The starting design is a 94-residue minibinder that lays a four-stranded sheet against the helices of its target, a prophage protein.

Target sequence: MTGNIHDKYEGLCLAPDSFANNIHNLLCAVVVLQMSDNDAIKRTGDEVLEFARCYAEAAAEKELTS

Starting design: SEKLTKKLTKEAKKLGKELKKELGAEKPVFWFGIKKGRVMVIVILDKGNTLIVVIAKATKKEATYVVAGAKVSKKIEKQIKKIKKLMKEIIKAQ

Folding the sequences together gives this model.
């Protein structure tokens, strides 16, 4: 029951009290990648943004079930 | 797949530590996500006025990596390739 999706997002902190820091870091990375003149790097930024959306979705789902 | 996820975590932390040492950056922040058919590892380092981002991503068809904000040594590229192999193994185990 406690083994959930946030165990797969190893980082500085995967607990709910670190969500803001995690989203901040992910969005900063998106900005860096999307500012590139290289199309492949820009597209990677889009992928990181989708990753961040999925992370936030999982966190939101956990909040609703706790 | 828990063994593979732990191994990926270990290699990603090692990558962040080596990137900090090589580039002189502040503490690394890393992420990885595993979904069906897709794995992504993200390492972010703050070097004051520069953000260094290393992204490794894999699907069943391909595995690749992107480095923004810095150039990395052959040693680091080797480390990233090791991570890419682990990511492919995780996808296979799905």
């Amino acid at each position: 029951m406690t083994g959930n999706i946030h165990d797969k997002y190893e980082g500085l902190c995967l607990a709910p009290d670190s969500f803001a820091n995690n989203i901040h870091n992910l969005l900063c990375a998106v900005v860096v990648l999307q500012m590139s003149d290289n199309d492949a790097i820009k597209r990677t930024g889009d992928e990181v943004l989708e990753f961040a959306r999925c992370y936030a979705e999982a966190a939101a789902e956990k909040e609703l079930t706790s | 797949s828990e063994k593979l996820t732990k191994k990926l975590t270990k290699e990603a932390k090692k990558l962040g530590k080596e990137l900090k040492k090589e580039l002189g950056a502040e503490k690394p922040v890393f992420w990885f996500g595993i979904k069906k058919g897709r794995v992504m590892v993200i390492v972010i380092l703050d070097k004051g006025n520069t953000l260094i981002v290393v992204i490794a991503k894999a699907t069943k068809k391909e595995a690749t990596y992107v480095v923004a904000g810095a150039k990395v040594s052959k040693k680091i590229e080797k480390q990233i390739k090791k991570i890419k192999k682990l990511m492919k193994e995780i996808i296979k185990a799905q």

Every structure and every verdict on binding here comes from computation, not from experiment.

On the binder's first strand, Trp31 sits among target Asn22, Leu26, Phe51 and Tyr55, while Phe32 meets target Glu10. The second strand sets Met40 against target Glu47, Ile42 against target Val48 and Phe51, and Ile44 against target Asn25 and Leu26. Binder Leu51, Val53, Ile55 and Val66 extend this largely nonpolar face across the third and fourth strands, and binder Lys57 forms a salt bridge with target Glu47.

## Step 1: L51I

What happens when L51I moves a side-chain branch closer to the backbone of the third strand?

Result: The predicted effect is neutral. Binder Leu51 touches target Cys28, whereas isoleucine touches target Val32. One nonpolar contact replaces another, and the starting design stays.

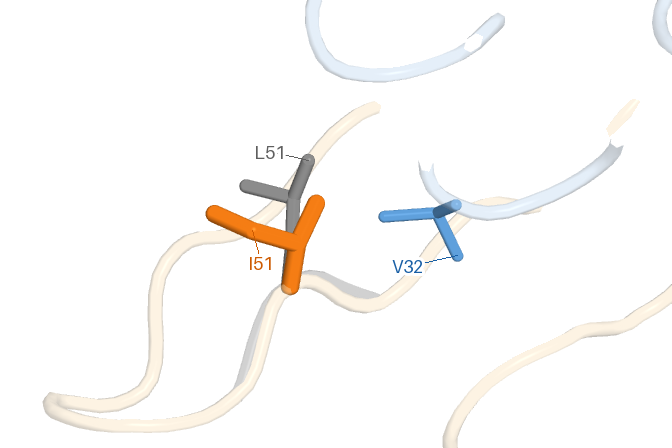
L51I near target Val32, with the old binder laid onto the new pose, the old side chain gray, the new one orange and the target's residues blue. In every panel, a dashed line is a polar contact in that particular model; the text counts only contacts that most of the models share.

## Step 2: L51Y

How does an aromatic ring fare at the same position, with L51Y?

Result: By the model, binding is about as likely as before. Tyrosine rests on target Cys28 just as leucine does, which suggests a site that is undemanding about shape. Leucine is kept.

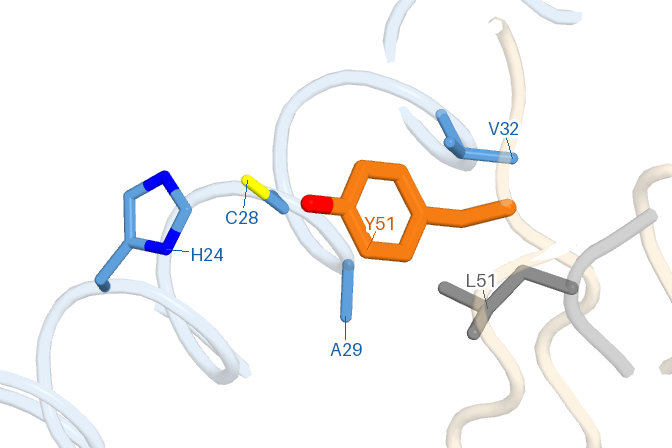
L51Y with target His24, Cys28, Ala29 and Val32.

## Step 3: F32N+I55Q

What if F32N+I55Q puts polar amides on the first and third strands?

Result: The design is less likely to bind, by the model, and the pair is dropped. Beforehand, binder Phe32 meets target Glu10, and binder Ile55 meets target Thr44 and Val48. The variant cannot be placed reliably. Losing nonpolar surface may be the cause, but neither mutation can be blamed alone.

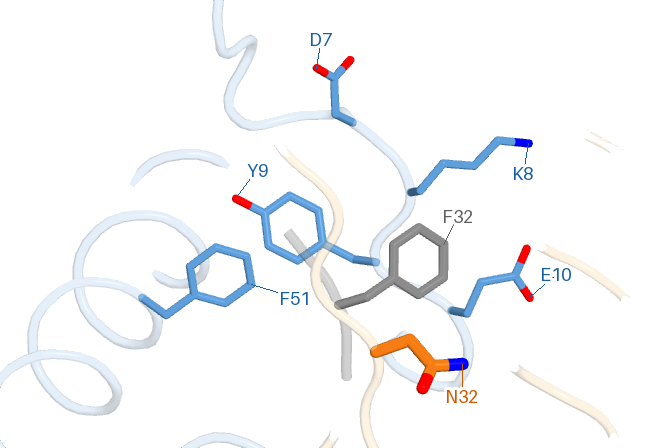
F32N with target Tyr9, Glu10 and Phe51.

## Step 4: I55V

Does it matter when I55V trims one carbon from a third-strand side chain?

Result: The predicted effect is positive, and I55V is carried forward. Valine keeps the contacts with target Thr44 and Val48, while binder Phe32 gains one with target Leu12. The smaller side chain, still nonpolar and suited to a strand, may let the sheet settle more comfortably.

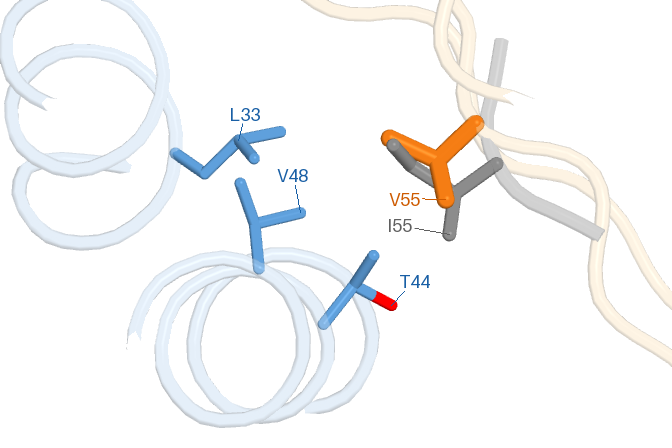
I55V with target Leu33, Thr44 and Val48.

## Step 5: I42Y

What does I42Y do on the second strand?

Result: The model makes this variant far less likely to bind than the best design so far. Binder Ile42 lies against target Val48 and Phe51, and with tyrosine no dependable arrangement emerges. A bulky ring with a polar tip plausibly fits this greasy patch poorly. Isoleucine stays.

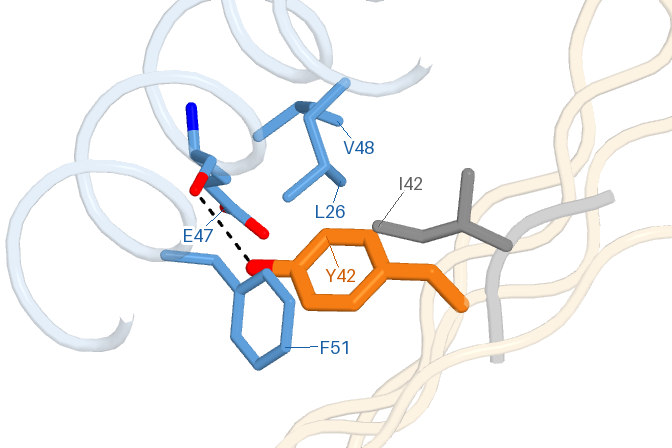
I42Y with target Leu26, Glu47, Val48 and Phe51.

## Step 6: K36H

How does the design respond to K36H, in a binder loop?

Result: The predicted effect is neutral, so lysine remains. Lys36 has no lasting contact with the target, and histidine only grazes target Asp7. Elsewhere, binder Lys35 gains target Cys54 while binder Phe32 loses target Leu12.

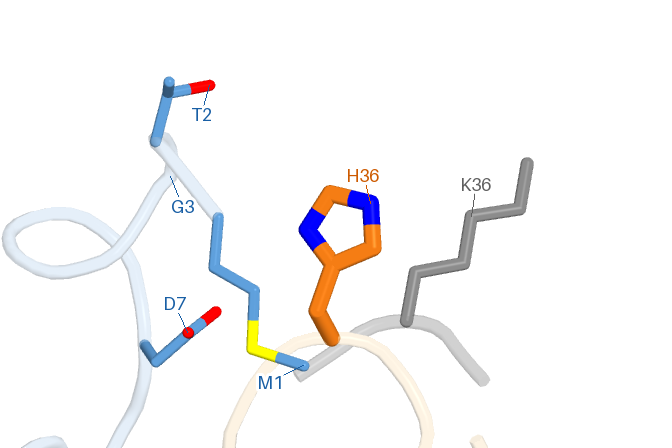
K36H with target Met1, Thr2, Gly3 and Asp7.

## Step 7: V66A

What follows when V66A shortens a side chain on the fourth strand?

Result: The modelled likelihood of binding hardly moves. Binder Val66 touches target Ile41 and Thr44, and alanine keeps only Thr44. The Ile41 contact appears dispensable, though valine is retained.

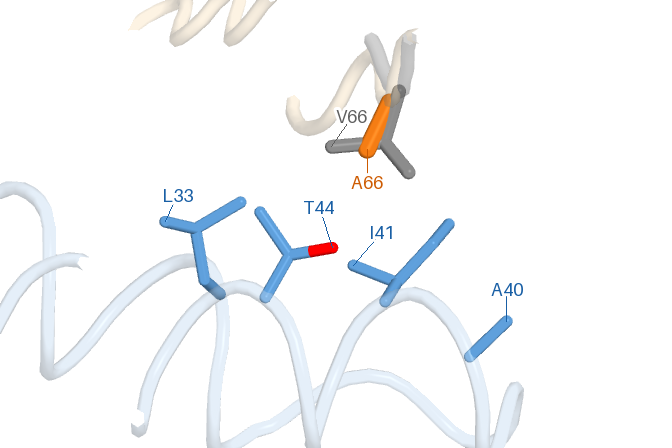
V66A with target Leu33, Ala40, Ile41 and Thr44.

## Step 8: I42F

What about I42F, which gives the second strand a ring without a hydroxyl?

Result: The predicted effect is negative, and isoleucine stays. Phenylalanine touches the same target residues, Val48 and Phe51, so the contacts alone do not explain the decline. Together with I42Y, it suggests that a ring is the wrong shape here and that a hydroxyl adds a further cost.

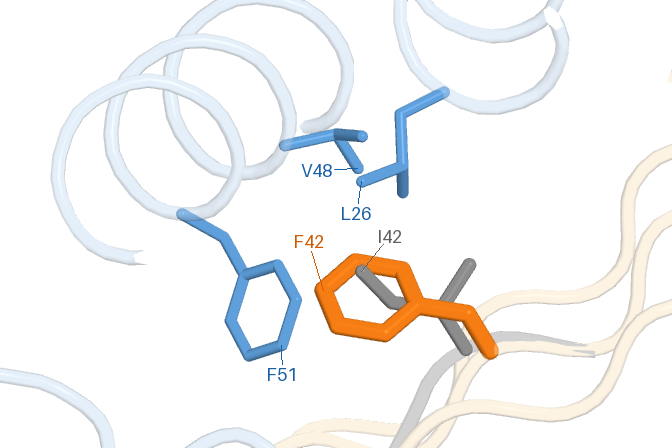
I42F with target Leu26, Val48 and Phe51.

## Step 9: K35V

What comes of removing a first-strand charge with K35V?

Result: The variant is about equally likely to bind, by the model, and is not kept. Binder Lys35 touches target Ile5, whereas valine meets target Phe51 and Cys54. Binder Arg38 reaches target Glu47, and binder Lys36 gains a salt bridge with target Glu50 but nears the like-charged target Arg53. These changes may offset one another.

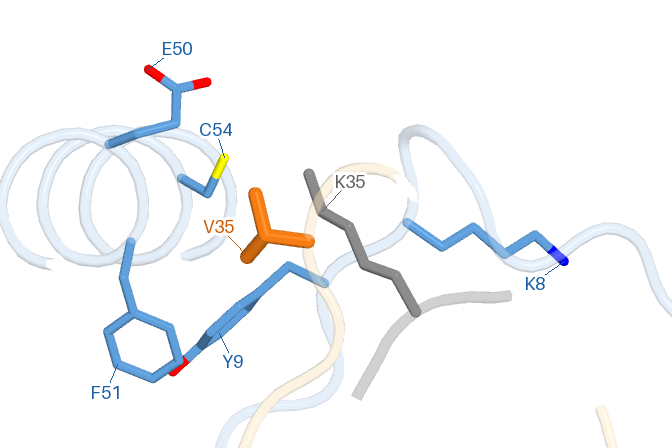
K35V with target Glu50, Phe51 and Cys54, the old binder laid onto the new pose.

## Step 10: M40K

And what comes of adding a second-strand charge with M40K?

Result: The predicted effect is strongly negative, so methionine remains. Binder Met40 lies along target Glu47 and Phe51, and the lysine variant has no trustworthy placement. Although lysine could in principle pair with the glutamate, its charge may be costly to bury beside the aromatic ring.

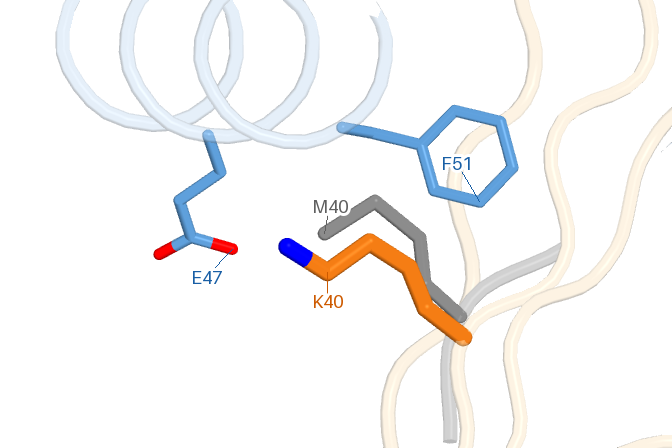
M40K with target Glu47 and Phe51.

## Step 11: F30M

How does F30M, exchanging a first-strand ring for a flexible chain, turn out?

Result: By the model, the design is more likely to bind, and F30M joins I55V. Both side chains touch target Leu14, but Met30 also makes a backbone-to-backbone hydrogen bond with it. Methionine's flexibility may let the main chains approach closely enough to pair.

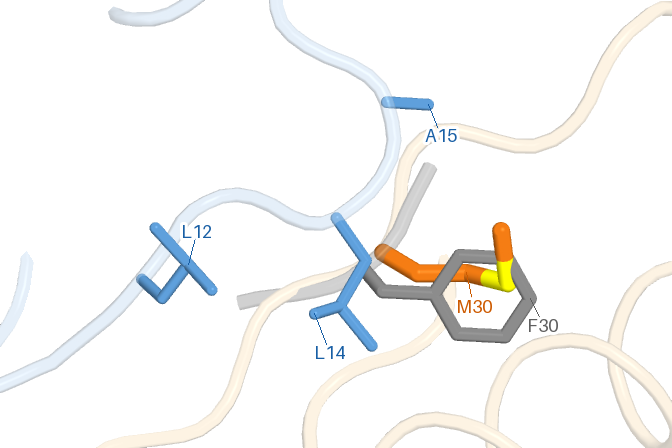
F30M with target Leu12, Leu14 and Ala15.

## Step 12: V29Q

What if V29Q places a longer, polar side chain next door?

Result: The predicted effect is positive, and V29Q is kept. Binder Val29 only brushes target Cys13, Asn22 and Asn25. Glutamine rests against Cys13 and Asn25 and hydrogen-bonds to both asparagines, probably because it has the reach and an amide to match theirs. Binder Lys36 also picks up target His6.

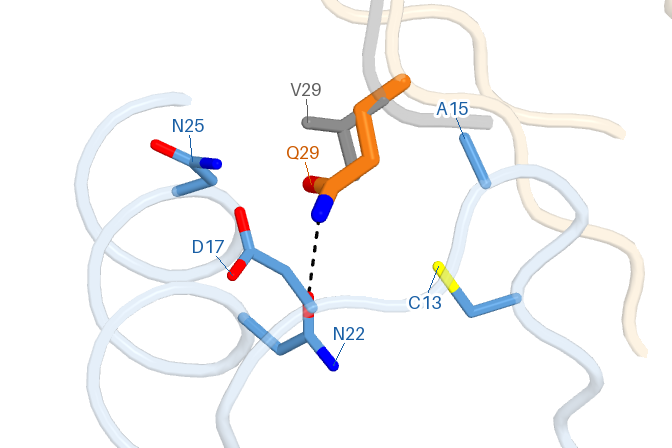
V29Q with target Cys13, Asn22 and Asn25.

## Step 13: K57G

What happens when K57G removes a third-strand side chain?

Result: Binding becomes far less likely, by the model, and lysine stays. Binder Lys57 hydrogen-bonds to target Thr44 and lies against target Glu47, forming a salt bridge. Glycine holds no stable contact with the target, and its flexibility may also loosen the strand.

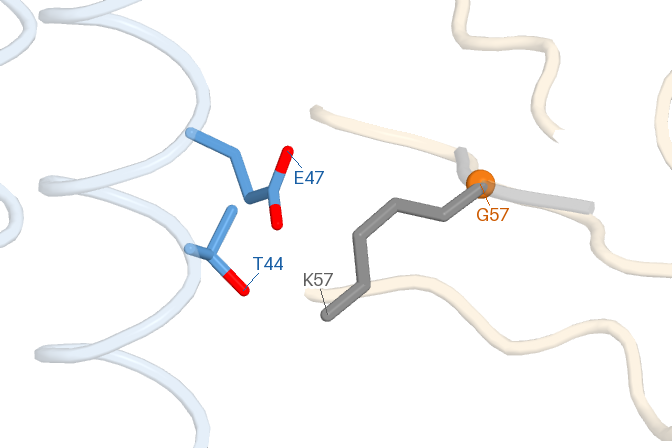
K57G with target Thr44 and Glu47.

## Step 14: K57R

How does K57R, another positive side chain at that position, compare?

Result: The predicted effect is neutral, and the mutation is not adopted. Arginine still lies against target Glu47, without lysine's hydrogen bond or salt bridge, and binder Met40 gains target Val48. Set beside K57G, this suggests that a long, positive side chain near Glu47 matters more than those particular bonds.

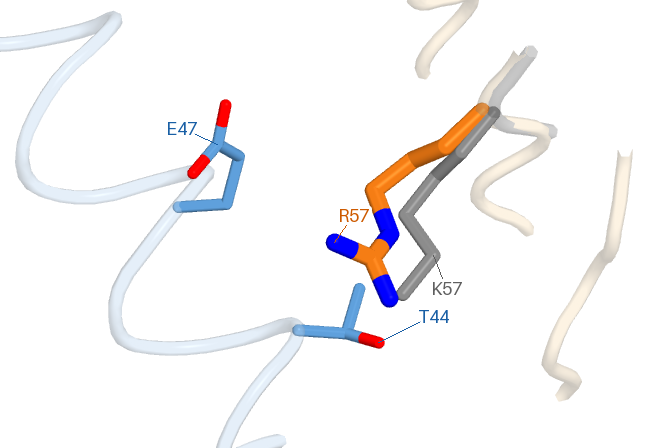
K57R with target Thr44 and Glu47.

## Step 15: K35I+M40Y

What does K35I+M40Y do across the first and second strands?

Result: The model finds binding about as likely as for the best design so far, which stands. Binder Lys35 touches target Asp7, Lys8 and Tyr9 and hydrogen-bonds to the Asp7 backbone; isoleucine instead meets target Phe51 and Cys54. Binder Tyr40 keeps methionine's contacts with target Glu47 and Phe51, loses Tyr9 and adds a hydrogen bond to Glu47. Binder Phe32 and Lys36 let go of target Leu14 and His6, respectively. Gains and losses may balance.

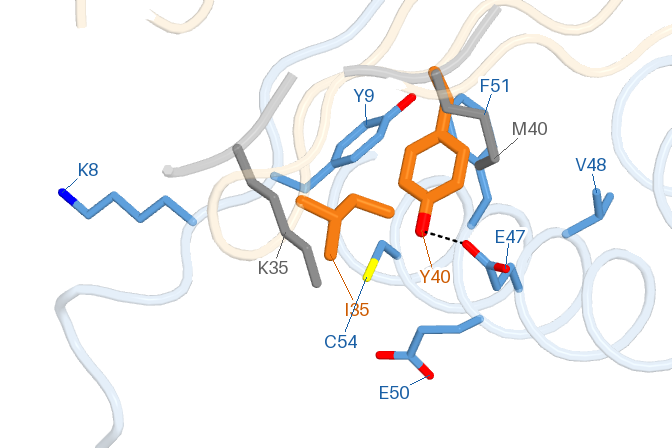
K35I+M40Y with target Tyr9, Glu47, Phe51 and Cys54.

## Step 16: P28A+W31F

What if P28A+W31F replaces a loop proline and shrinks a first-strand ring?

Result: The predicted effect is neutral, and neither mutation is kept. Binder position 28 shifts its faint contact from target Ala15 to Leu14. Binder Phe31 retains target Asn22, Leu26 and Phe51 and adds Gly11, but gives up tryptophan's contacts with Leu12, Cys13 and Tyr55. Binder Met30 and Phe32 lose their backbone hydrogen bonds to the target, and binder Thr9 leaves target Leu14. The contacts do not explain why these losses cost so little.

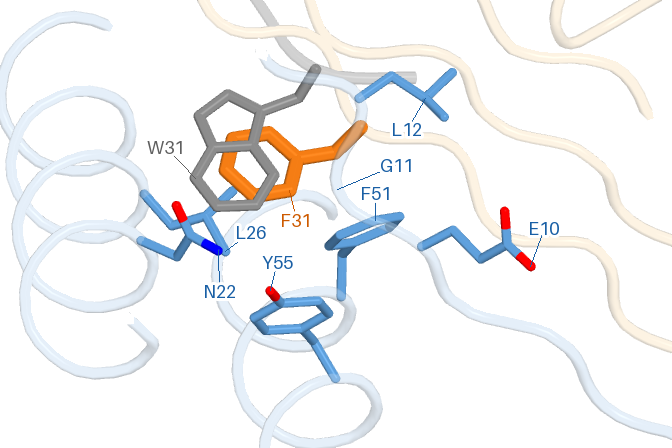
W31F with target Asn22, Leu26, Phe51 and Tyr55.

## Step 17: F32I+G33M

How do the neighbouring first-strand mutations F32I+G33M fare?

Result: The design is more likely to bind, by the model, and both are carried forward. Binder Ile32 keeps the backbone hydrogen bond with target Leu12 and the contact with Leu14, though it no longer packs against Leu12. Binder Gly33 only skims target Tyr9, Glu10 and Phe51, whereas methionine settles on Phe51. Meanwhile, binder Lys35 trades target Lys8 and Tyr9 for Glu10, and binder Gln29 loses target Cys13. Covering the Phe51 ring may help, but the credit belongs to the pair.

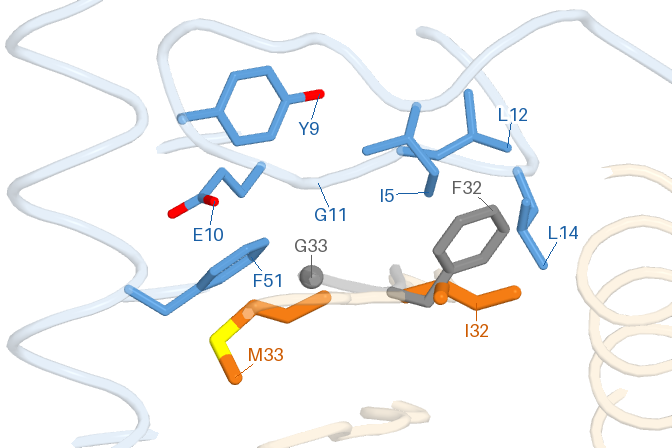
F32I+G33M with target Glu10, Leu12, Leu14 and Phe51.

## Step 18: T9Y+K35L

What follows from T9Y+K35L, in the binder's first helix and first strand?

Result: The predicted effect is strongly negative, and the pair is discarded. Beforehand, binder Thr9 touches target Leu14 and binder Lys35 touches target Glu10; afterwards, the complex cannot be modelled with confidence. Earlier variants tolerate valine or isoleucine at position 35, so crowding by tyrosine is a reasonable suspicion, though it is not tested alone.

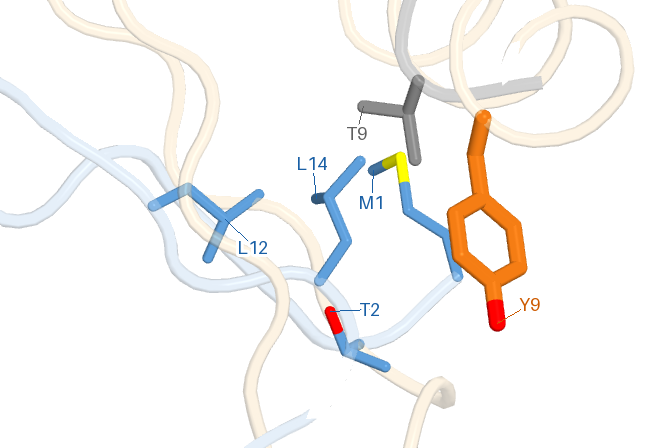
T9Y with target Leu12 and Leu14, the variant laid onto the earlier design's pose.

## Step 19: A12V+M33G

What happens when A12V+M33G enlarges a first-helix side chain and restores the first-strand glycine?

Result: The modelled likelihood of binding is little changed, and the best design so far stands. Binder Val12 rests on target Leu14, which alanine scarcely reaches, while Gly33 exchanges methionine's packing on target Phe51 for glancing contacts. Binder Lys35 moves from target Glu10 to Asp7, Lys8 and Tyr9, binder Arg38 loses its salt bridge with target Glu47, and binder Met40 leaves Phe51. Valine may compensate for the missing methionine, or methionine may contribute little.

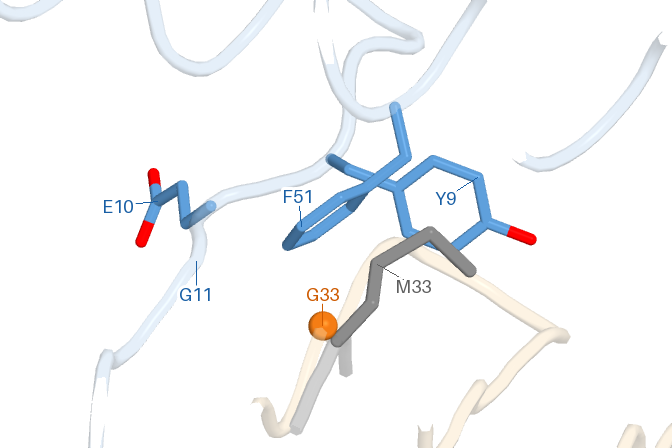
M33G with target Tyr9, Glu10, Gly11 and Phe51.

## The final design and what the target wants

The best design overall is that of step 17, carrying V29Q+F30M+F32I+G33M+I55V. By the model, it is far more likely to bind than the start, and its interface is predicted with confidence.

Final design: SEKLTKKLTKEAKKLGKELKKELGAEKPQMWIMIKKGRVMVIVILDKGNTLIVVVAKATKKEATYVVAGAKVSKKIEKQIKKIKKLMKEIIKAQ

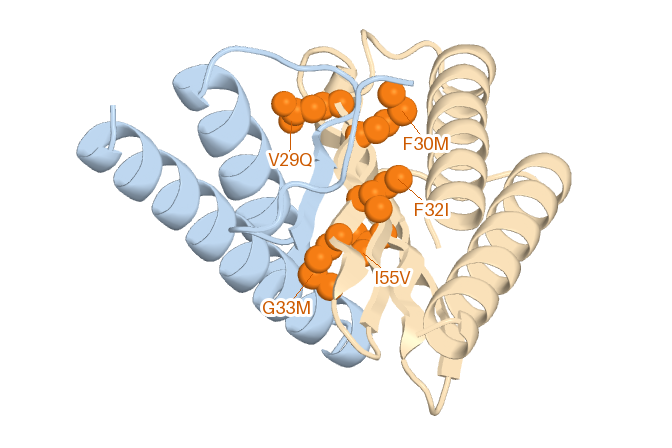
The whole final complex, with the target pale blue, the binder pale orange and the side chains that differ from the start as orange spheres.

The predictions favor a first strand that pairs with the target's backbone, with binder Met30, Ile32 and Ile34 hydrogen-bonding to target Leu14, Leu12 and Glu10, respectively. They prefer flexible methionine to phenylalanine at binder position 30, and a glutamine at 29 that reaches target Asn25. Ile32 and Met33 are favored as a pair.

Against the target's helices, they favor nonpolar side chains of fitting size: an aromatic at binder position 31 beside target Leu26 and Phe51, isoleucine at 42 on target Val48 and Phe51, and compact valine at 55 on target Thr44. Near target Glu47, they favor a sizeable uncharged residue at binder position 40 and a long, positive one at 57. Binder positions 35, 36, 51 and 66 tolerate the single mutations tried.

The changes to avoid, by these predictions, are an aromatic ring at binder position 42, lysine at 40, glycine at 57, and the combinations F32N+I55Q and T9Y+K35L.